Side-chain replacements in a minibinder for a Paraburkholderia transposase

Our target is a putative transposase of the IS4/5 family, DUF4096, from Paraburkholderia, possibly just one domain of it. The site combines short helical stretches with neighbouring loops.

Here is the target: MLHIPLSDADWARVQSLFPELPSARGRPRRSDREILNAILWLHQHKEKWHRLPATFPPQQTCYLRYMTWRKSGVLEQVYERLPVCDPELSMS

And here is the starting binder, 92 residues long: SREDAEAAARFIDRLESRYGDRARDIAIRNIERALRENPGNPQKGVVEGQVLAMEELLQLGIITNAQANQAWNELMDELEERGLDFEEIMAQ

Computed backbone of the complex, before any changes:
């Protein structure tokens, strides 16, 4: 069973897909891990973006990152490396 | 459509009233760009432009996380009142 937020072990399986690049604005704390946790939470609970709890990063931030990762194929690779991800959540 | 133009105007007016001229200009710029990138689909352009504007305002520090969540919820409520689904619009 995949746990959300991801354990360190599960994050390690996908971490190489998310290179640590400095933000152009120099702002830390908007980690790809926390955004991925939000996306996976929606998958696990079968919820729409409107229902993403406010405890995750802002919904528009998560949505825009999801679209980037879906278009680049990163999200598909995440699904391949994590044992319970449902490809239907990619929403292509 | 006329409804999409009115939705854009309401969003722009709210941001100007709440956060000033810089926020208004950011909203206008993002909506105009999104409309150009989605010719013939003003519904998607207006919605996408609002989402991009919210993220830019957040990244620039003009709005807080709570204010971004408020704007996101207002967008979702307006779409629901019109009988529209965010995911369907963005998938076009």
């Amino acid at each position: 069973m995949l746990h959300i937020p991801l354990s360190d072990a599960d994050w390690a399986r996908v971490q190489s897909l998310f290179p640590e690049l400095p933000s152009a604005r120099g702002r830390p704390r908007r980690s790809d891990r926390e955004i991925l946790n939000a996306i996976l939470w929606l998958h696990q609970h079968k919820e729409k973006w409107h229902r993403l709890p406010a405890t995750f990063p802002p919904q528009q931030t998560c949505y825009l990152r999801y679209m980037t990762w879906r278009k680049s194929g990163v999200l598909e690779q995440v699904y391949e490396r994590l044992p319970v991800c449902d490809p239907e959540l990619s929403m292509s | 459509s006329r409804e999409d133009a009115e939705a854009a105007a309401r969003f722009i007016d709210r941001l100007e009233s709440r956060y000033g001229d810089r926020a208004r200009d950011i909203a206008i710029r993002n909506i105009e760009r999104a409309l150009r990138e989605n010719p013939g689909n003003p519904q998607k352009g207006v919605v996408e432009g609002q989402v991009l504007a919210m993220e830019e305002l957040l990244q620039l520090g003009i709005i807080t996380n709570a204010q971004a969540n408020q704007a996101w919820n207002e967008l979702m409520d307006e779409l629901e009142e019109r009988g529209l689904d965010f995911e369907e619009i963005m998938a076009q």

The binder's third helix lies against target Pro58, Gln60, Thr61 and Leu64. Its fourth reaches across to Trp49 and His50, and its fifth meets Lys48, Trp49 and Tyr63. All structures and binding effects here come from computation rather than experiment. Each round modifies the best design so far, which we call the template.

We begin with binder Leu58 to Ala, Asp85 to Glu, Phe86 to Tyr and Glu87 to Val. Leu58 rests on target Pro58, Asp85 forms a salt bridge with Lys48, Phe86 meets Tyr63, and Glu87 touches Lys48 and hydrogen-bonds to the Trp49 backbone. Predicted affinity decreases sharply. No reliable pose emerges, and the blame cannot be divided among the replacements.

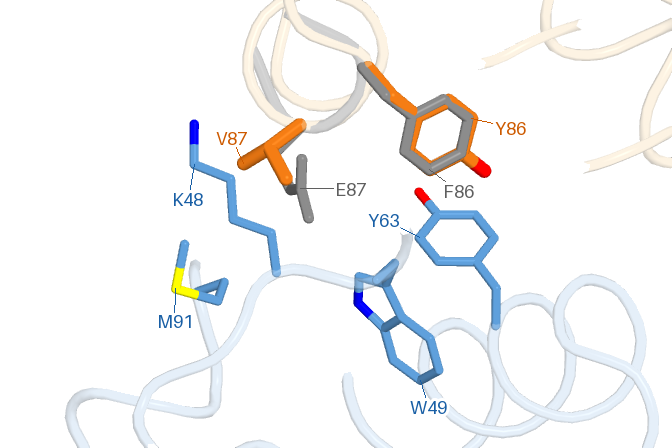
Glu87 to Val and Phe86 to Tyr are overlaid on the template's pose near target Lys48, Trp49 and Tyr63, with old side chains gray, new ones orange and target residues blue. Throughout, dashed lines are the polar contacts of just the one model drawn; only those that persist from model to model count as bonds in the text.

Round two pairs Val51 to Leu with Glu87 to Leu. The valine touches target Gln60 and Leu64, and the glutamate lies against Lys48 and Trp49. This variant scores below the template. Its placement is uncertain, but a leucine side chain cannot make the glutamate's hydrogen bond, which may matter.

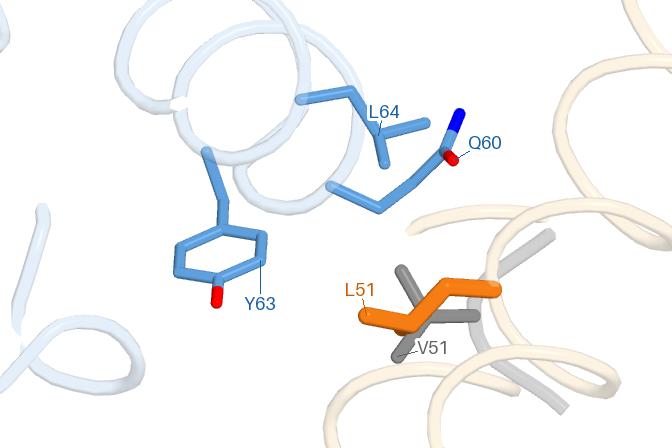
Val51 to Leu is shown beside target Gln60, Tyr63 and Leu64.

Next, binder Met54, Leu58 and Met76 all go to Glu, and Phe86 to Tyr. They contact target Gln60, Pro58, His50 and Tyr63, respectively. The modelled interaction gets weaker, with no dependable geometry. Burying charges where hydrophobic side chains sat would plausibly be costly.

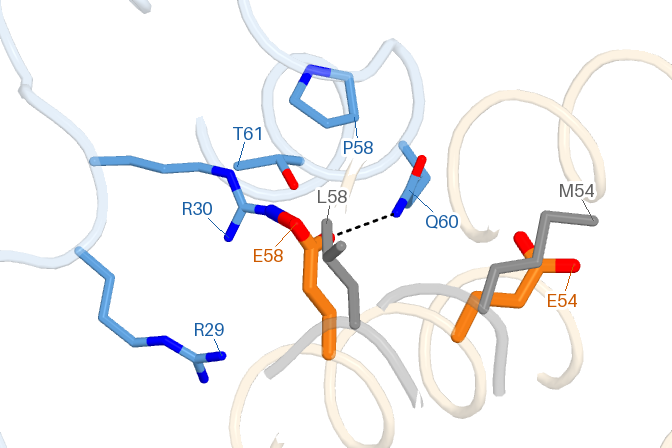
Leu58 to Glu and Met54 to Glu appear near target Pro58, Gln60 and Thr61.

Round four takes Arg2 to Glu, Ala8 to Leu, Ala34 to Leu and Gln59 to Glu, across the binder's first three helices. None holds a steady contact with the target. The variant underperforms in silico and has no clear pose, a result the contacts do not explain.

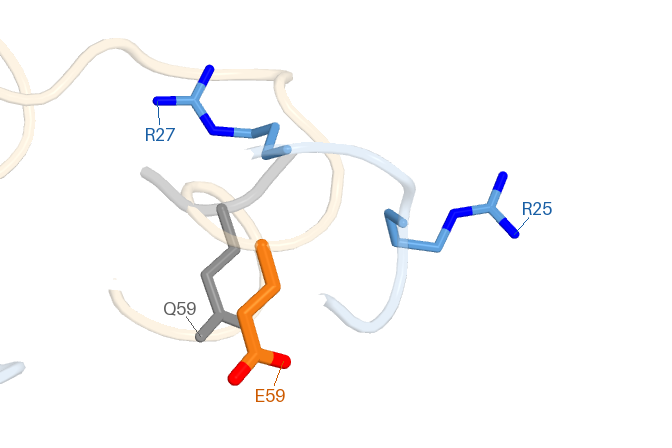
Gln59 to Glu is drawn with target Arg25 and Arg27.

Now consider Glu55 to Ala with Leu58 to Ile, in the third helix. Glu55 hydrogen-bonds to target Thr61 and leans on Leu64, while Leu58 covers Pro58. Predicted affinity decreases. The binding arrangement is unresolved, though the missing hydrogen bond or isoleucine's different branching could be responsible.

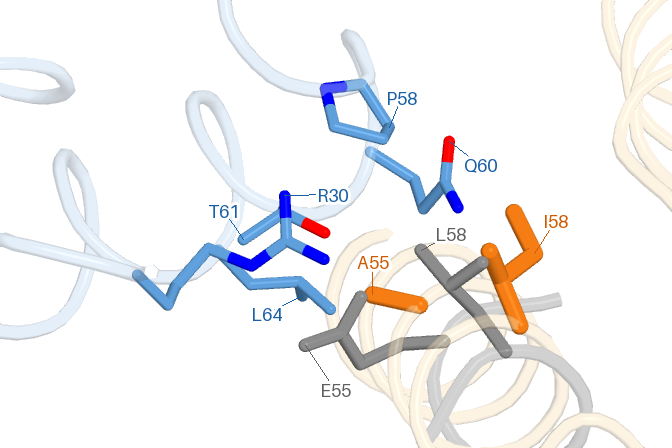
Glu55 to Ala and Leu58 to Ile are overlaid on the template's pose by target Pro58, Thr61 and Leu64.

Round six combines binder Gln59 to Met, at a position without a regular partner, and Ala68 to Lys, where alanine just grazes target Gln60. The modelled interaction gets much weaker. Perhaps lysine is too long for that space, but we have no trustworthy pose to check.

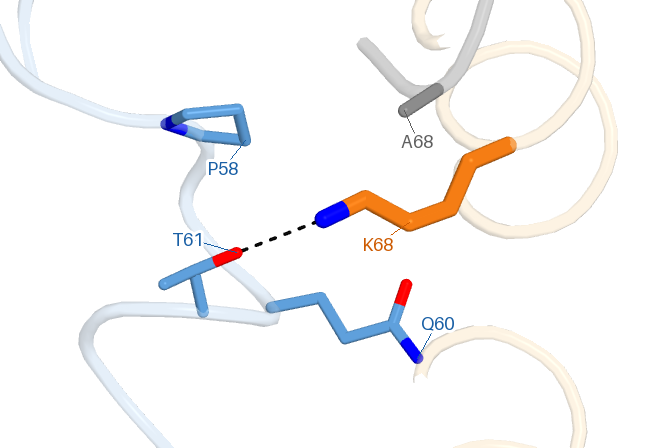
Ala68 to Lys is shown with target Pro58, Gln60 and Thr61.

In round seven we have Glu55 to Val, Asn65 to Leu, Phe86 to Tyr and Met90 to Val. Glu55 bonds to target Thr61, Asn65 touches Pro58, and the other two lie against Tyr63. The variant scores far below the template and cannot be placed reliably. Losing a polar bond while disturbing the packing around Tyr63 may be too much.

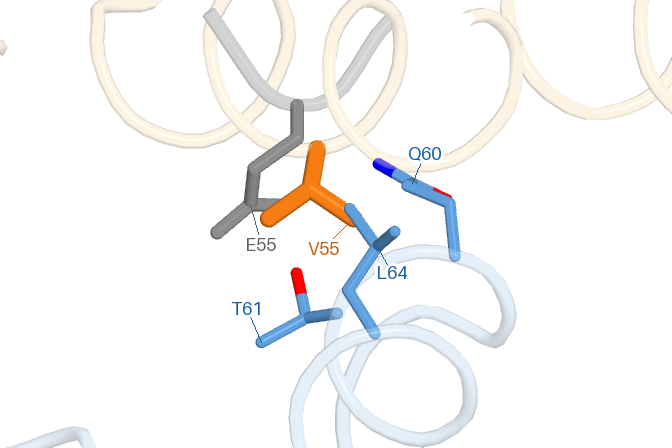
Glu55 to Val is overlaid on the template's pose near target Gln60, Thr61 and Leu64.

Round eight brings Met76 to Thr, opposite target His50, and Asp85 to Trp, at the loop position paired with target Lys48. Predicted affinity decreases, and the pose is uncertain. Tryptophan cannot form the salt bridge and threonine has less reach, so either could contribute.

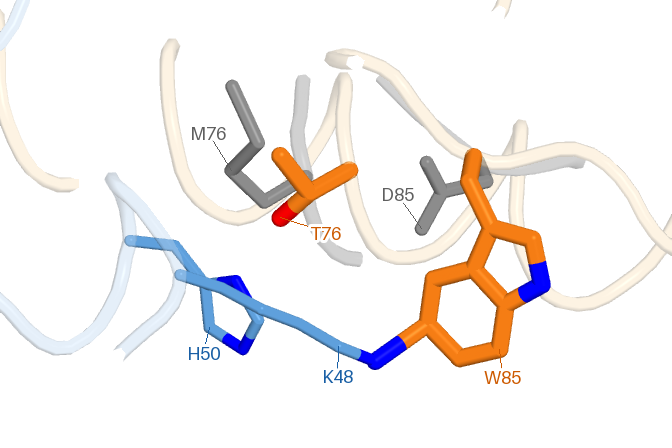
Met76 to Thr and Asp85 to Trp appear beside target Lys48 and His50.

Then comes binder Gln59 to Glu alone, replacing a residue with no lasting target contact. It scores about level with the template and is not kept. A backbone hydrogen bond to target Arg27 appears, to no evident benefit. This suggests that the loss in round four involves the other replacements.

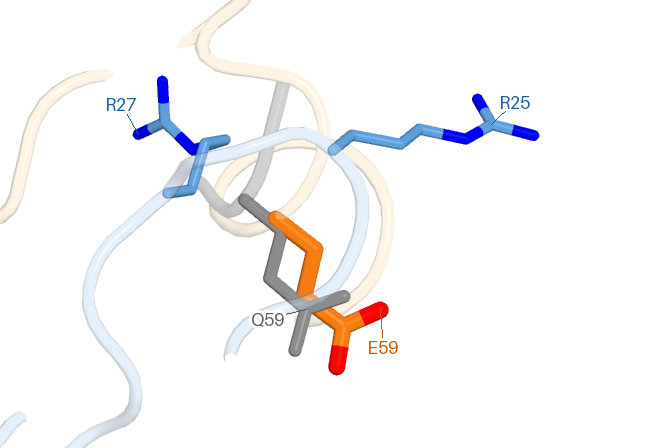
Gln59 to Glu is shown near target Arg25 and Arg27.

Round ten is Glu48 to Leu, in the binder's third helix, where the glutamate has no consistent target partner. Predicted affinity increases, and this becomes the template. The leucine brushes target Leu64 and Met67. Since that contact is light, the gain may owe as much to removing a charge beside a hydrophobic patch as to new packing.

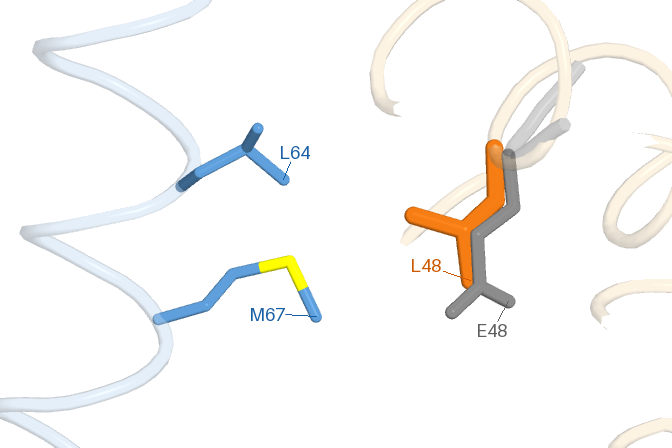
Glu48 to Leu is drawn with target Leu64 and Met67.

With Leu48 in place, we try Trp72 to Thr and Met76 to Gln in the fourth helix. The tryptophan spans target Trp49, Gln59 and Gln60, and the methionine meets His50. The pair underperforms in silico. Thr72 keeps only target Gln59. Hydrogen bonds form from Gln76 to target His50, Glu55 to Gln60, and Asn69 and Asn73 to Gln59, while binder Met54 and Glu87 lose contacts. The added polar bonds apparently fail to repay the lost packing.

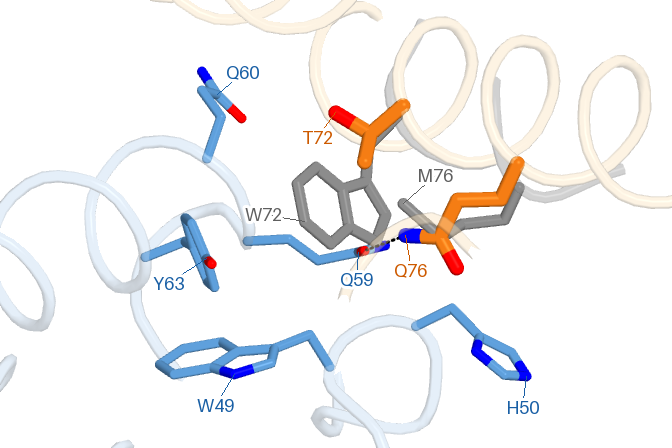
Trp72 to Thr and Met76 to Gln appear with target Trp49, His50, Gln59 and Gln60.

Round twelve joins Leu58 to Ile, over target Pro58, with Glu87 to Leu, against target Lys48 and Trp49. The modelled interaction gets far weaker, leaving no credible pose. Both replacements have appeared in losing variants before, which casts suspicion on each without isolating either.

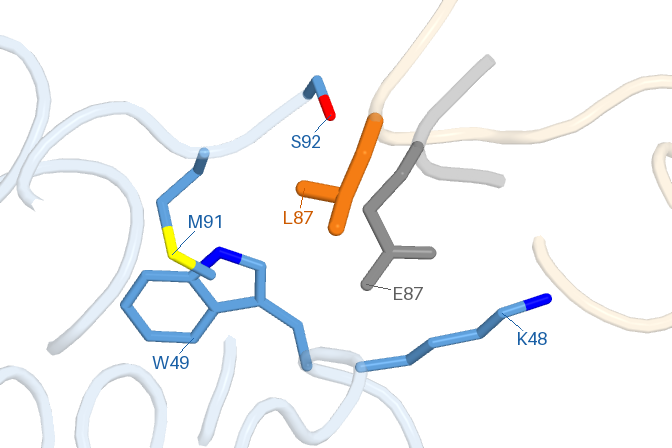
Glu87 to Leu is shown beside target Lys48 and Trp49.

Next are Glu55 to Gln, Asn65 to Phe, Met76 to Val and Phe86 to His. The first three touch target Thr61, Pro58 and His50, respectively, and Phe86 now meets both Trp49 and Tyr63. Predicted affinity decreases steeply. With no settled pose, we can only suspect the combined changes in shape and polarity.

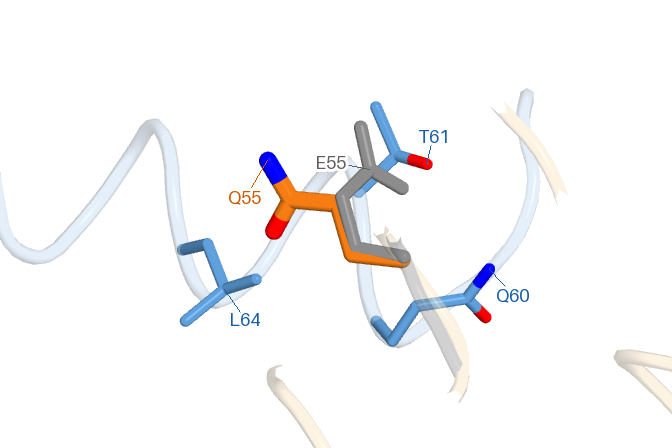
Glu55 to Gln is overlaid on the template's pose by target Gln60, Thr61 and Leu64.

Round fourteen takes Val51 to Ile, against target Gln60 and Leu64, and Trp72 to Phe, against target Trp49, Gln59 and Gln60. The variant scores above the template, and both replacements carry forward. Each keeps its partners, with Ile51 adding target Tyr63 and Phe72 adding His50. Binder Glu55 gains a hydrogen bond to Gln60, and Asn69 one to the Gln59 backbone, although Asp85 and Glu87 release Lys48 and the bond to the Trp49 backbone goes. Set beside the threonine result, this suggests that position 72 suits an aromatic ring.

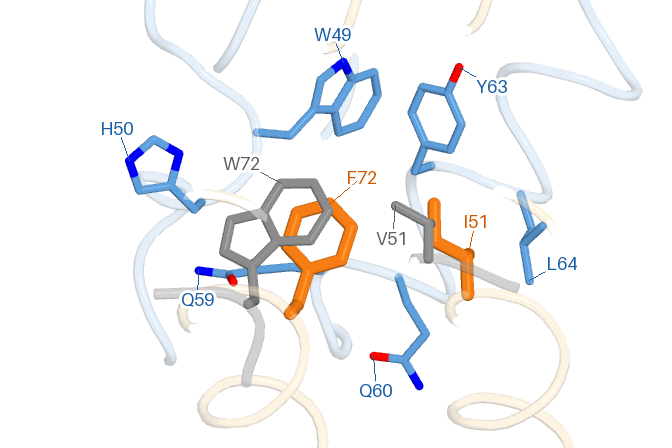
Trp72 to Phe and Val51 to Ile are drawn with target Trp49, His50, Gln60, Tyr63 and Leu64.

Now take Ile51 to Met, Leu52 to Tyr, Asn73 to Asp and Glu87 to Asp. Ile51 touches target Gln60, Tyr63 and Leu64, and binder Leu52 also meets Leu64. Asn73 and Glu87 hydrogen-bond to target Gln59 and Trp49, respectively. The modelled interaction gets weaker. Met51 and Tyr52 retain the same partners, but Asp73 only skims His50 and Gln59, and Asp87 hardly reaches Trp49. The lost hydrogen bonds are a plausible cause.

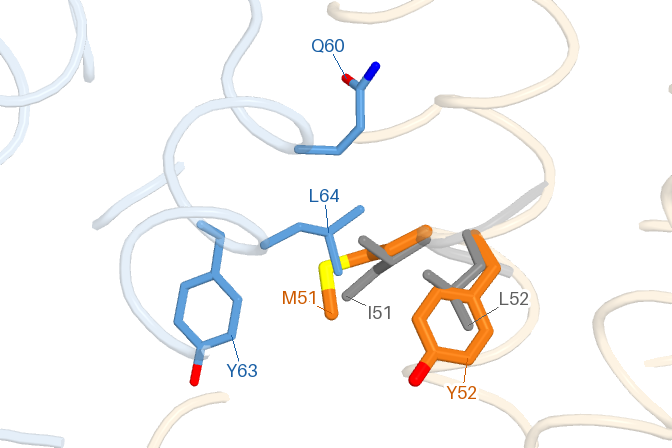
Ile51 to Met and Leu52 to Tyr appear near target Gln60, Tyr63 and Leu64.

Round sixteen makes Ile51 to Leu, Gly61 to Gln, Asn69 to Trp and Asn73 to His. Ile51 sits against target Gln60, Tyr63 and Leu64, the loop glycine has no stable partner, and both asparagines hydrogen-bond to target Gln59. This variant outperforms the template in silico and replaces it. Trp69 spreads over target Leu52, Pro53, Ala54, Pro57, Pro58 and Gln59, and His73 bonds to the His50 backbone. Leu51 loses Gln60, and Gln61 stays unengaged. Binder Ala68 gains Pro58 and a backbone hydrogen bond with Gln60, Glu55 loses its bond to Gln60, and the Asp85 salt bridge returns. A broad ring covering a proline-rich loop is an appealing explanation, though no variant tests it alone.

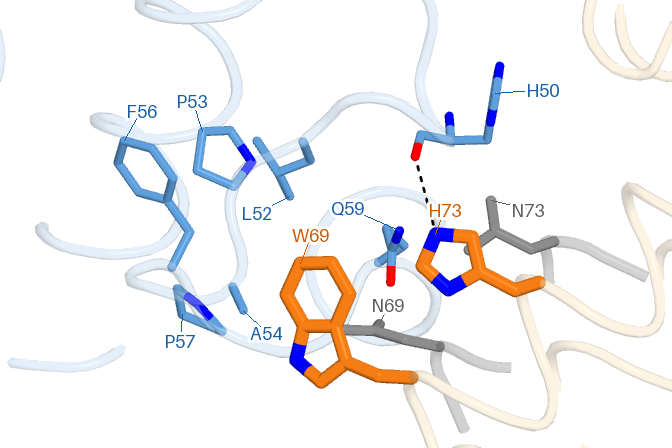
Asn69 to Trp and Asn73 to His are shown with target His50, Leu52, Pro53, Ala54, Pro57 and Gln59.

That design is the best overall, with predicted affinity far above the start. It carries Leu48, Leu51, Gln61, Trp69, Phe72 and His73.

Here is its sequence: SREDAEAAARFIDRLESRYGDRARDIAIRNIERALRENPGNPQKGVVLGQLLAMEELLQLQIITNAQAWQAFHELMDELEERGLDFEEIMAQ

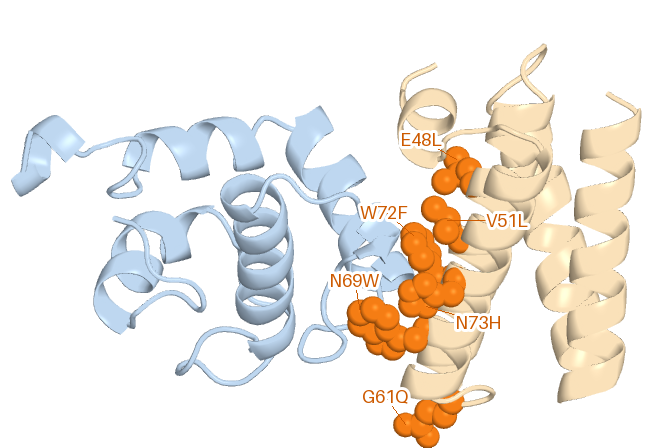
The final complex shows the target in pale blue and the binder in pale orange, with side chains that differ from the start as orange spheres.

So what does this target want? The predictions favor hydrophobic side chains at binder positions 48, 51, 52, 86 and 90, around target Tyr63, Leu64 and Met67, with Leu48 the only gain shown in isolation. They favor aromatic rings at 69, over the proline-rich loop, and at 72, beside target Trp49 and His50. Binder Met54, Leu58, Asn65, a small Ala68 and Met76 complete the packing. The favored polar contacts run from binder Glu55 to Thr61, His73 to the His50 backbone, Asp85 to Lys48, and Glu87 to the Trp49 backbone.

The cautions are tentative because they come from combined replacements. The predictions favor keeping charge away from binder positions 54, 58, 68 and 76, preserving the acids at 55, 85 and 87, leaving Leu58 and Phe86 intact, and avoiding a small polar residue at 72.